The binder covered a patch of β-strands and adjoining loops on Cts2N, a type VI secretion system protein from Enterobacteriaceae. The patch combined a stretch near the N-terminus with one near the C-terminus, and it mixed polar side chains with exposed hydrophobic ones.

Target sequence, possibly one domain of the protein: MDITSVVIDVAQDANDNAPVAVDIVAISDPILIAQIQSLSAEQWFNAKPQFLRDAPNALHIWSLELVPGSHFVSETNPLKGLSADAILLFARYRSEGEHRLRLDETTSLHLLLMTNDIALAPEQGR

Starting minibinder, 66 residues: DPEDEGLTEEEKQERALEYLESVREKMKEKGMDDDYERMKSYIRHGFTYSKIKKVYAIFLHRAENQ

Structure prediction before any mutation:
């Protein structure tokens, strides 16, 4: 896990003015990566309790709740330094869509929570 | 982006840049010079006109409420 800083900017009209749950998921098991990497956010959040019961040592999750119109900044990442083979991000929108990102090589995460979907802002080369 | 249908990648980039330049003066007035440079970089990385308009709204709201 290479993420050292996180910035999240949330549109004022994000998710029909409802909070957006965001999970950053570090996965160290190839079988679980294959199962999880193709899920939509809806599928992930519905299946999350079962994955945690079945494989508690192969998944590490940082869970956030983002309010429309907010600006979130963290210089710490509770998953920093974990050995993981995949890093996935899921954002729980009400709208249709995968709402998923793969972040395996990200060091400075800047996430845009737009009206009905996420976008990853390009990293600055510093 | 349906407004970009039939455009080359260069034409899509130019369209997004044209929009960004149209709001540059307001961005200066709001102290958003760093955001302007970020959005230029986003366009170089493939953000379309429609997406850039949404990013501008997000950043403008942040600037007006800080």
């Amino acid at each position: 896990m290479d993420i050292t800083s996180v910035v999240i900017d949330v549109a004022q009209d994000a998710n029909d003015n409802a909070p957006v749950a965001v999970d950053i998921v570090a996965i160290s098991d190839p079988i679980l990566i294959a199962q999880i990497q193709s899920l939509s956010a809806e599928q992930w959040f519905n299946a999350k309790p079962q994955f945690l019961r079945d494989a508690p040592n192969a998944l590490h999750i940082w869970s956030l709740e983002l309010v429309p119109g907010s600006h979130f900044v963290s210089e710490t990442n509770p998953l920093k330094g974990l050995s993981a083979d995949a890093i996935l991000l899921f954002a729980r929108y009400r709208s249709e869509g995968e709402h998923r990102l793969r972040l395996d090589e990200t060091t400075s995460l800047h996430l845009l929570l737009m009206t009905n979907d996420i976008a990853l802002a390009p990293e600055q080369g510093r | 982006d349906p407004e970009d249908e039939g455009l080359t990648e260069e034409e899509k980039q130019e369209r997004a840049l044209e929009y960004l330049e149209s709001v540059r003066e307001k961005m200066k007035e709001k102290g958003m010079d760093d955001d302007y440079e970020r959005m230029k970089s986003y366009i170089r990385h493939g953000f379309t006109y429609s997406k850039i308009k949404k990013v501008y709204a997000i950043f403008l709201h942040r600037a007006e409420n800080q």

Every structure and outcome here was computed, and none rests on a binding measurement.

At the start, Tyr42 and His45 in the binder's second helix, along with Phe47 in the following loop, gathered around the target's Pro122. Tyr42 also hydrogen-bonded to the target's His110. The third helix ran from the target's Met114, past Leu112, to Asp9, Ala11 and Gln12. Each candidate was made from, and compared with, the best design so far, called the parent.

## Candidate 1: position 61

Mutating His61 to Tyr in the third helix was expected to help. The histidine had rested against the target's Gln12 and Gly69 and hydrogen-bonded to Gln12. Tyrosine kept the packing without the hydrogen bond, so that bond appeared dispensable. A broader ring may have covered the surface better where glycine leaves the backbone exposed. This candidate became the parent.

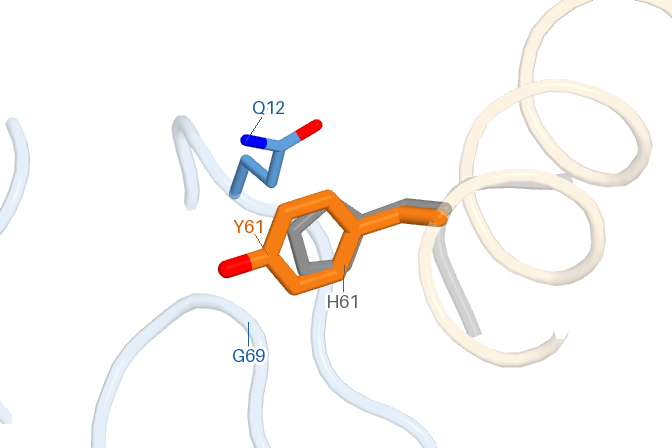
His61 to Tyr beside the target's Gln12 and Gly69, with the old side chain gray, the new one orange and target residues blue. The close-ups each come from a single predicted structure, whose polar contacts are dashed; the discussion ignores those that don't recur across predictions.

## Candidate 2: positions 42 and 62

Tyr42 to Leu, together with Arg62 to Thr, was expected to hurt badly. The binder could no longer be placed on the target with confidence. In the parent, Tyr42 lay against the target's Ala121 and Pro122, while Arg62 formed a salt bridge with Asp9 and leaned on His71. Leucine lacks a flat ring, and threonine is short and uncharged, so either mutation could have been responsible. Neither was kept.

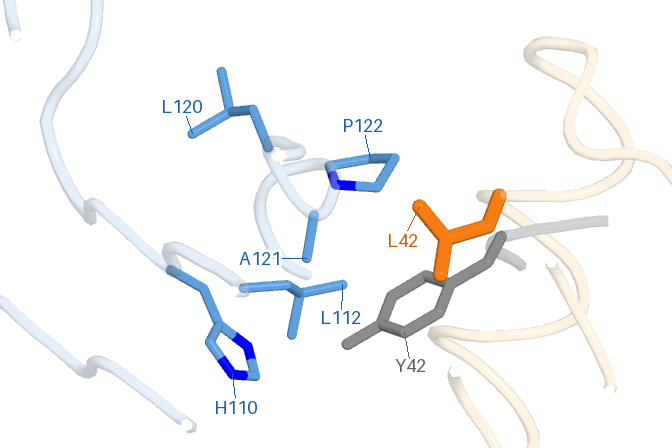
Tyr42 to Leu, with the target's His110, Leu112, Ala121 and Pro122.

## Candidate 3: positions 41 and 61

Ser41 to Ala and Tyr61 to Leu were together expected to hurt severely, and the parent stayed. No reliable binding arrangement emerged. Ser41, in the second helix, had only grazed the target's Pro122, whereas Tyr61 had covered Gln12 and Gly69. A branched leucine might fit that spot less well than a ring, but the serine mutation could not be cleared of blame.

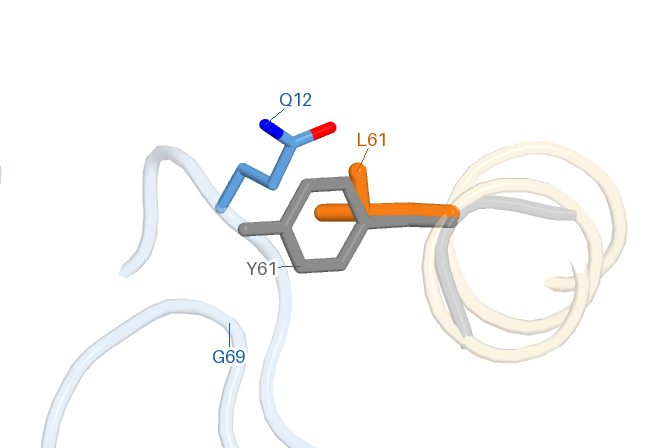
Tyr61 to Leu, overlaid on the parent's pose, near the target's Gln12 and Gly69.

## Candidate 4: position 38

On its own, Arg38 to Leu was expected to hurt greatly and was dropped. The complex became uncertain, although this second-helix arginine had hardly reached the target's Gln124. So faint a contact did not explain the result. One possibility was that a hydrophobic side chain suited this polar edge poorly.

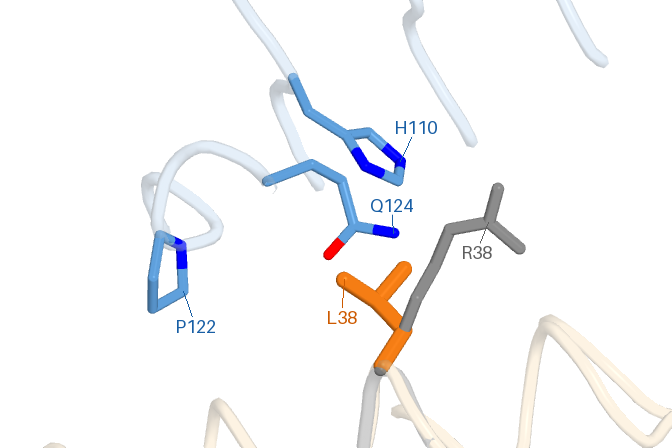
Arg38 to Leu, superimposed on the parent's pose, with the target's His110, Pro122 and Gln124.

## Candidate 5: positions 47 and 61

Combining Phe47 to Pro with Tyr61 to Glu was expected to hurt a great deal. The model found no convincing placement for the binder. Phe47 had reached from its loop onto the target's Leu112 and Pro122, and Tyr61 had lain over Gln12 and Gly69. Both rings disappeared at once, and proline may also have distorted the loop, so the damage could not be apportioned. The parent was retained.

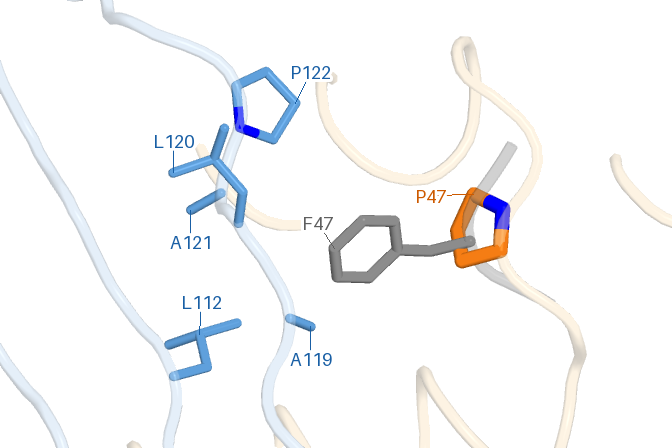
Phe47 to Pro, laid onto the parent's pose, with the target's Leu112, Ala119 and Pro122.

## Candidate 6: positions 38 and 51

The pair Arg38 to Glu and Lys51 to Glu was expected to help, and both mutations were carried forward. Where arginine had merely brushed the target's Gln124, Glu38 packed against it and hydrogen-bonded to His110. A carboxylate is a natural acceptor for a histidine NH. In the third helix, Lys51 had rested on the target's Met114, which Glu51 scarcely touched in this model. The gain belonged to the pair and could have come from the new contacts or the altered charge.

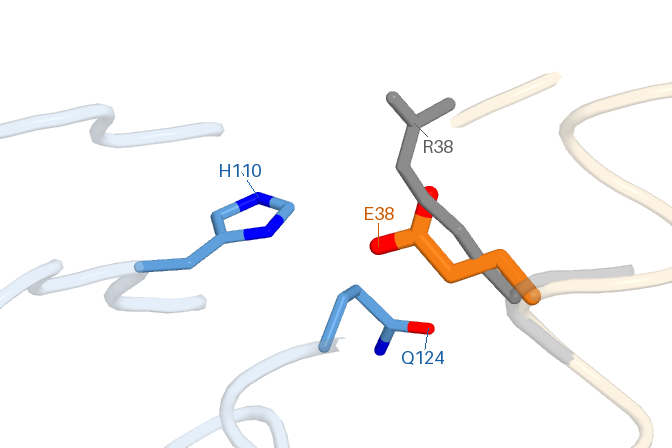
Arg38 to Glu, with the target's His110 and Gln124.

## Candidate 7: position 47

Phe47 to Arg was expected to hurt heavily and was discarded. The binder lost any well-defined position on the target. In the parent, the phenyl ring sat against the target's Leu112, Ala119 and Pro122, all nonpolar. Arginine would bring a charge to a surface offering little to replace its water, which probably explained the loss. As a lone mutation, it gave direct evidence that this loop position mattered.

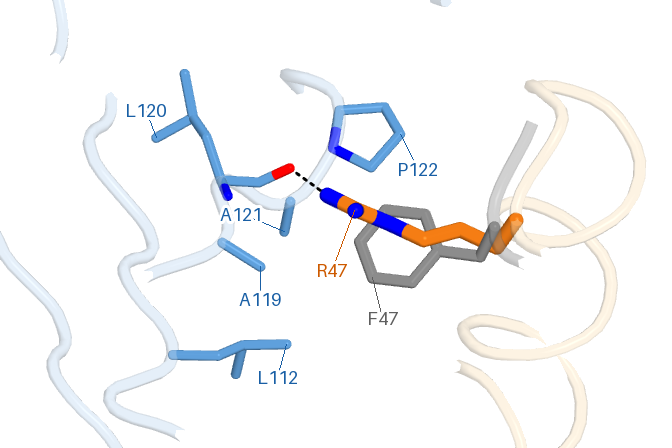
Phe47 to Arg among the target's Leu112, Ala119 and Pro122.

## Candidate 8: position 58

Changing Ile58 to Trp was expected to hurt sharply, so isoleucine stayed. No trustworthy complex was predicted. From the third helix, Ile58 had fitted against the target's Asp9 and Ala11. The much larger indole probably had too little room there and may have held the helix away from the strand.

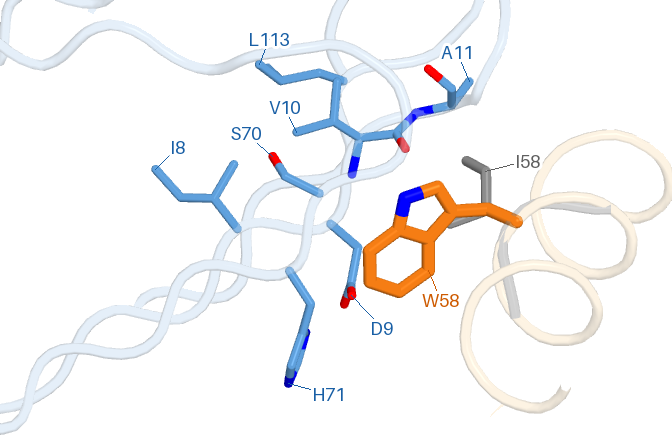
Ile58 to Trp, overlaid on the parent's pose, near the target's Asp9, Val10, Ala11 and His71.

## Candidate 9: positions 42 and 61

With Tyr42 to Val and Tyr61 to Ser, the candidate was expected to be badly hurt, and it was set aside. Its placement on the target was unresolved. The tyrosines had covered opposite ends of the target patch, one at Ala121 and Pro122 and the other at Gln12 and Gly69. Both replacements were much smaller and probably left gaps, though their separate costs were unknown.

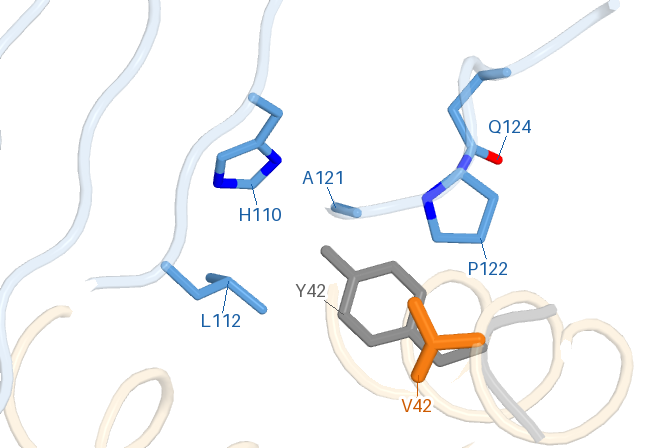
Tyr42 to Val, superimposed on the parent's pose, with the target's His110, Ala121 and Pro122.

## Candidate 10: positions 45 and 61

His45 to Lys, made alongside Tyr61 to Phe, was expected to hurt, and neither was adopted. Lysine still lay on the target's Pro122, and phenylalanine still covered Gln12 and Gly69. The binder even gained a hydrogen bond from Ser41 to the target's Gln124 and packing between Phe59 and the target's His110. The contacts therefore did not account for the decline, which might have reflected a more flexible side chain at 45 or the missing hydroxyl at 61.

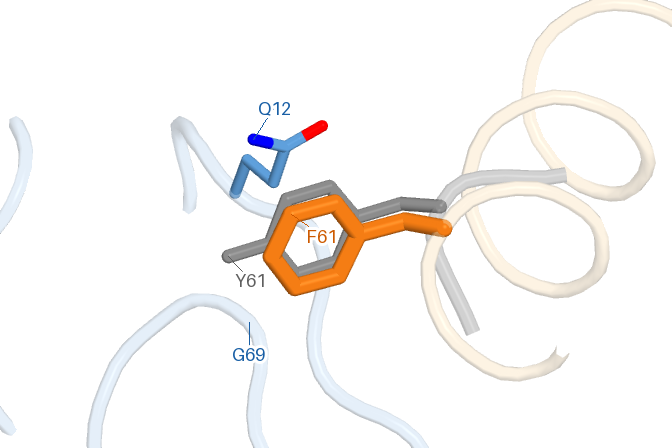
Tyr61 to Phe beside the target's Gln12 and Gly69.

## Candidate 11: positions 36 and 54

Tyr36 to Phe and Lys54 to Glu were jointly expected to help, giving a new parent. Position 36, in the second helix, had no persistent target contact with either ring. In the third helix, Glu54 preserved the lysine's packing on the target's Met114 and added hydrogen bonds to Thr115, including its backbone. Unlike lysine, glutamate can accept bonds from a hydroxyl or a backbone NH. That was a plausible source of the gain, although Phe36 could have contributed through the binder's own fold.

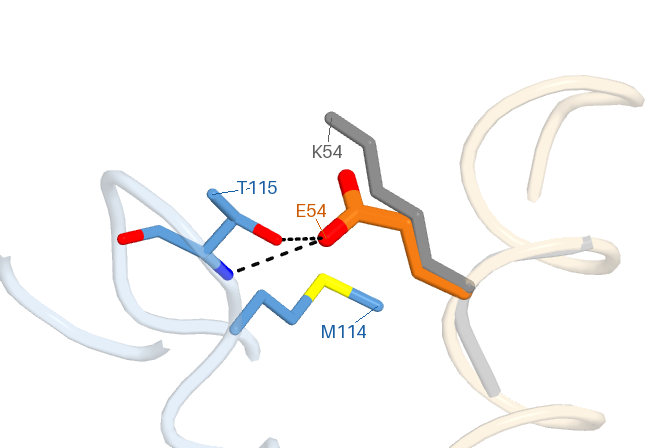
Lys54 to Glu, with the target's Met114 and Thr115.

## Candidate 12: positions 42 and 59

Together, Tyr42 to Ala and Phe59 to His were expected to hurt substantially and were rejected. Ala42 still met the target's Pro122 but no longer reached Ala121. Phe59, in the third helix, had lightly touched the target's Asp9, His110 and Leu112, whereas histidine only skimmed Asp9. Reduced hydrophobic coverage was a likely cause. As in the earlier replacements of Tyr42, a second mutation obscured its individual role.

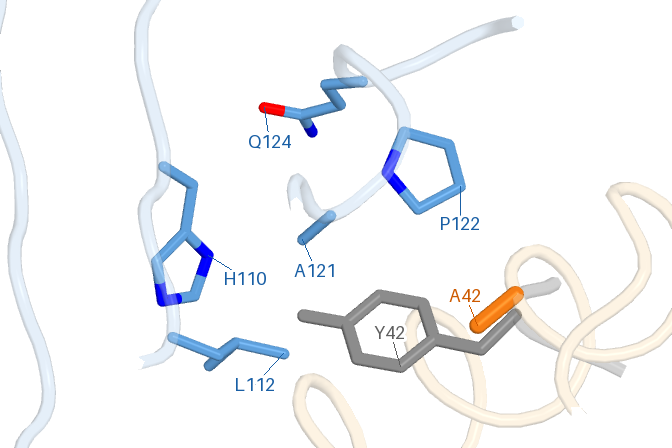
Tyr42 to Ala, with the target's His110, Ala121 and Pro122.

## Candidate 13: positions 38 and 55

Glu38 to Tyr plus Val55 to Tyr was expected to hurt considerably, leaving the parent in place. Tyr38 packed on the target's Gln124 but made no hydrogen bond to His110. In the third helix, Val55 had just reached the target's Leu112 and Met114, and Tyr55 pressed against Leu112.

Other contacts shifted too. The binder's Phe47 traded the target's Ala119 for Leu120, Phe59 replaced Ile58 against the target's Asp9, and Tyr61 left the target's Gly69. This suggested that the added bulk had reseated the binder less favorably.

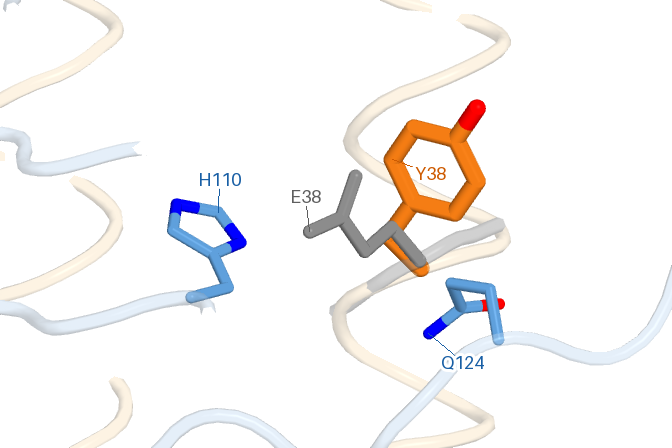
Glu38 to Tyr near the target's His110 and Gln124.

## Candidate 14: positions 38 and 45

Reverting Glu38 to Arg while mutating His45 to Gln was expected to hurt markedly, and both were abandoned. Arginine lost the hydrogen bond to the target's His110 and made only glancing contact with Gln124. Gln45 remained on the target's Pro122, and the binder's Phe59 gained packing on the target's Leu112. The charge reversal, the loss of a ring against proline, or both could have caused the drop.

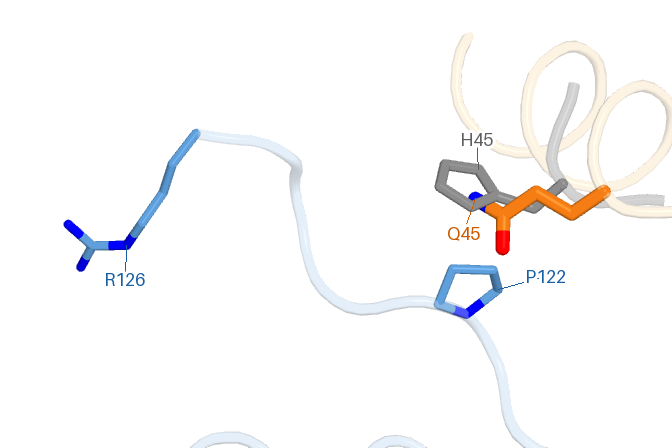
His45 to Gln, with the target's Pro122 and Arg126.

## Candidate 15: position 38

Shortening Glu38 to Asp was expected to make little difference, so the parent stood. Aspartate held no lasting target contact, giving up both the hydrogen bond to His110 and the packing on Gln124. Meanwhile, the binder's Phe59 settled against the target's Leu112, perhaps compensating. The hydrogen bond was apparently not essential. Set beside the leucine, tyrosine and arginine variants, this suggested that acidic character mattered more here than a particular contact.

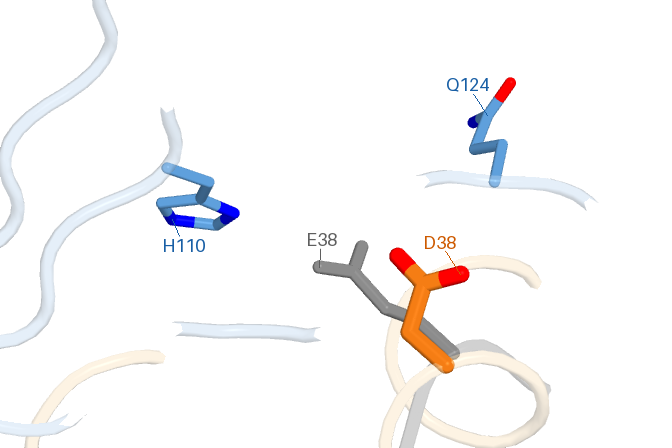
Glu38 to Asp, with the target's His110 and Gln124.

## Candidate 16: positions 51 and 62

Glu51 to Phe, paired with Arg62 to Lys, was expected to hurt and was not kept. Phe51 packed on the target's Met114, as Glu51 did in this parent. Lys62 preserved both the salt bridge to the target's Asp9 and the packing on Asp9 and His71. The visible loss lay elsewhere, where the binder's Phe47 left the target's Ala119. That small shift did not fully explain the outcome or show which mutation was responsible.

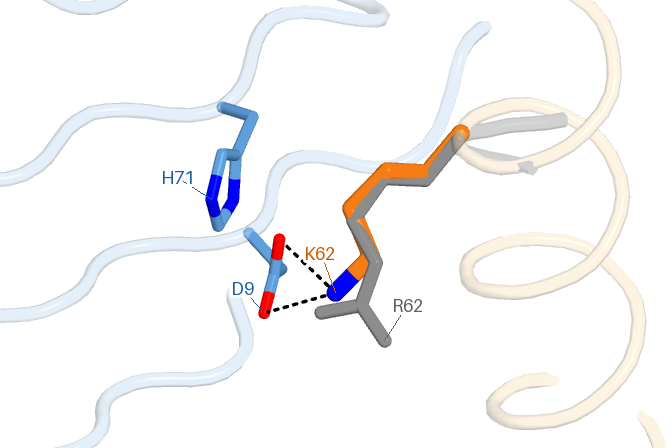
Arg62 to Lys, with the target's Asp9 and His71.

## The best design

Candidate 11 was the best overall, carrying Tyr36 to Phe, Arg38 to Glu, Lys51 to Glu, Lys54 to Glu and His61 to Tyr. Together these mutations were expected to help greatly relative to the start, and the interface was predicted with confidence.

Final sequence: DPEDEGLTEEEKQERALEYLESVREKMKEKGMDDDFEEMKSYIRHGFTYSEIKEVYAIFLYRAENQ

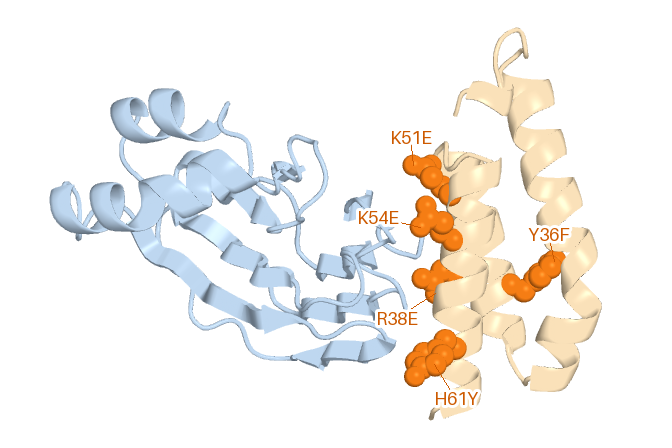
The whole final complex, with the target pale blue, the binder pale orange and the side chains that differ from the start as orange spheres.

## What the predictions favored

The clearest preferences came from single mutations. The predictions favored a hydrophobic ring at binder position 47 against the target's Leu112, Ala119 and Pro122, and a compact hydrophobic side chain at 58 against Asp9 and Ala11. They preferred tyrosine to histidine at 61, over the target's Gln12 and Gly69. At 38, near the target's His110 and Gln124, glutamate and aspartate served about equally.

Paired mutations gave more tentative support to Tyr42 and His45 around the target's Pro122, Glu51 beside its Met114, Glu54 as an acceptor for its Thr115, and Arg62 opposite its Asp9.

The predictions argued against arginine at 47, tryptophan at 58 and leucine at 38. Less directly, they discouraged removing the rings at 42, 45 and 61, making 59 polar, or adding bulk at 51 and 55. Overall, they favored closely fitted nonpolar packing with acidic side chains along the polar rim, and extra contacts alone did not ensure a better design.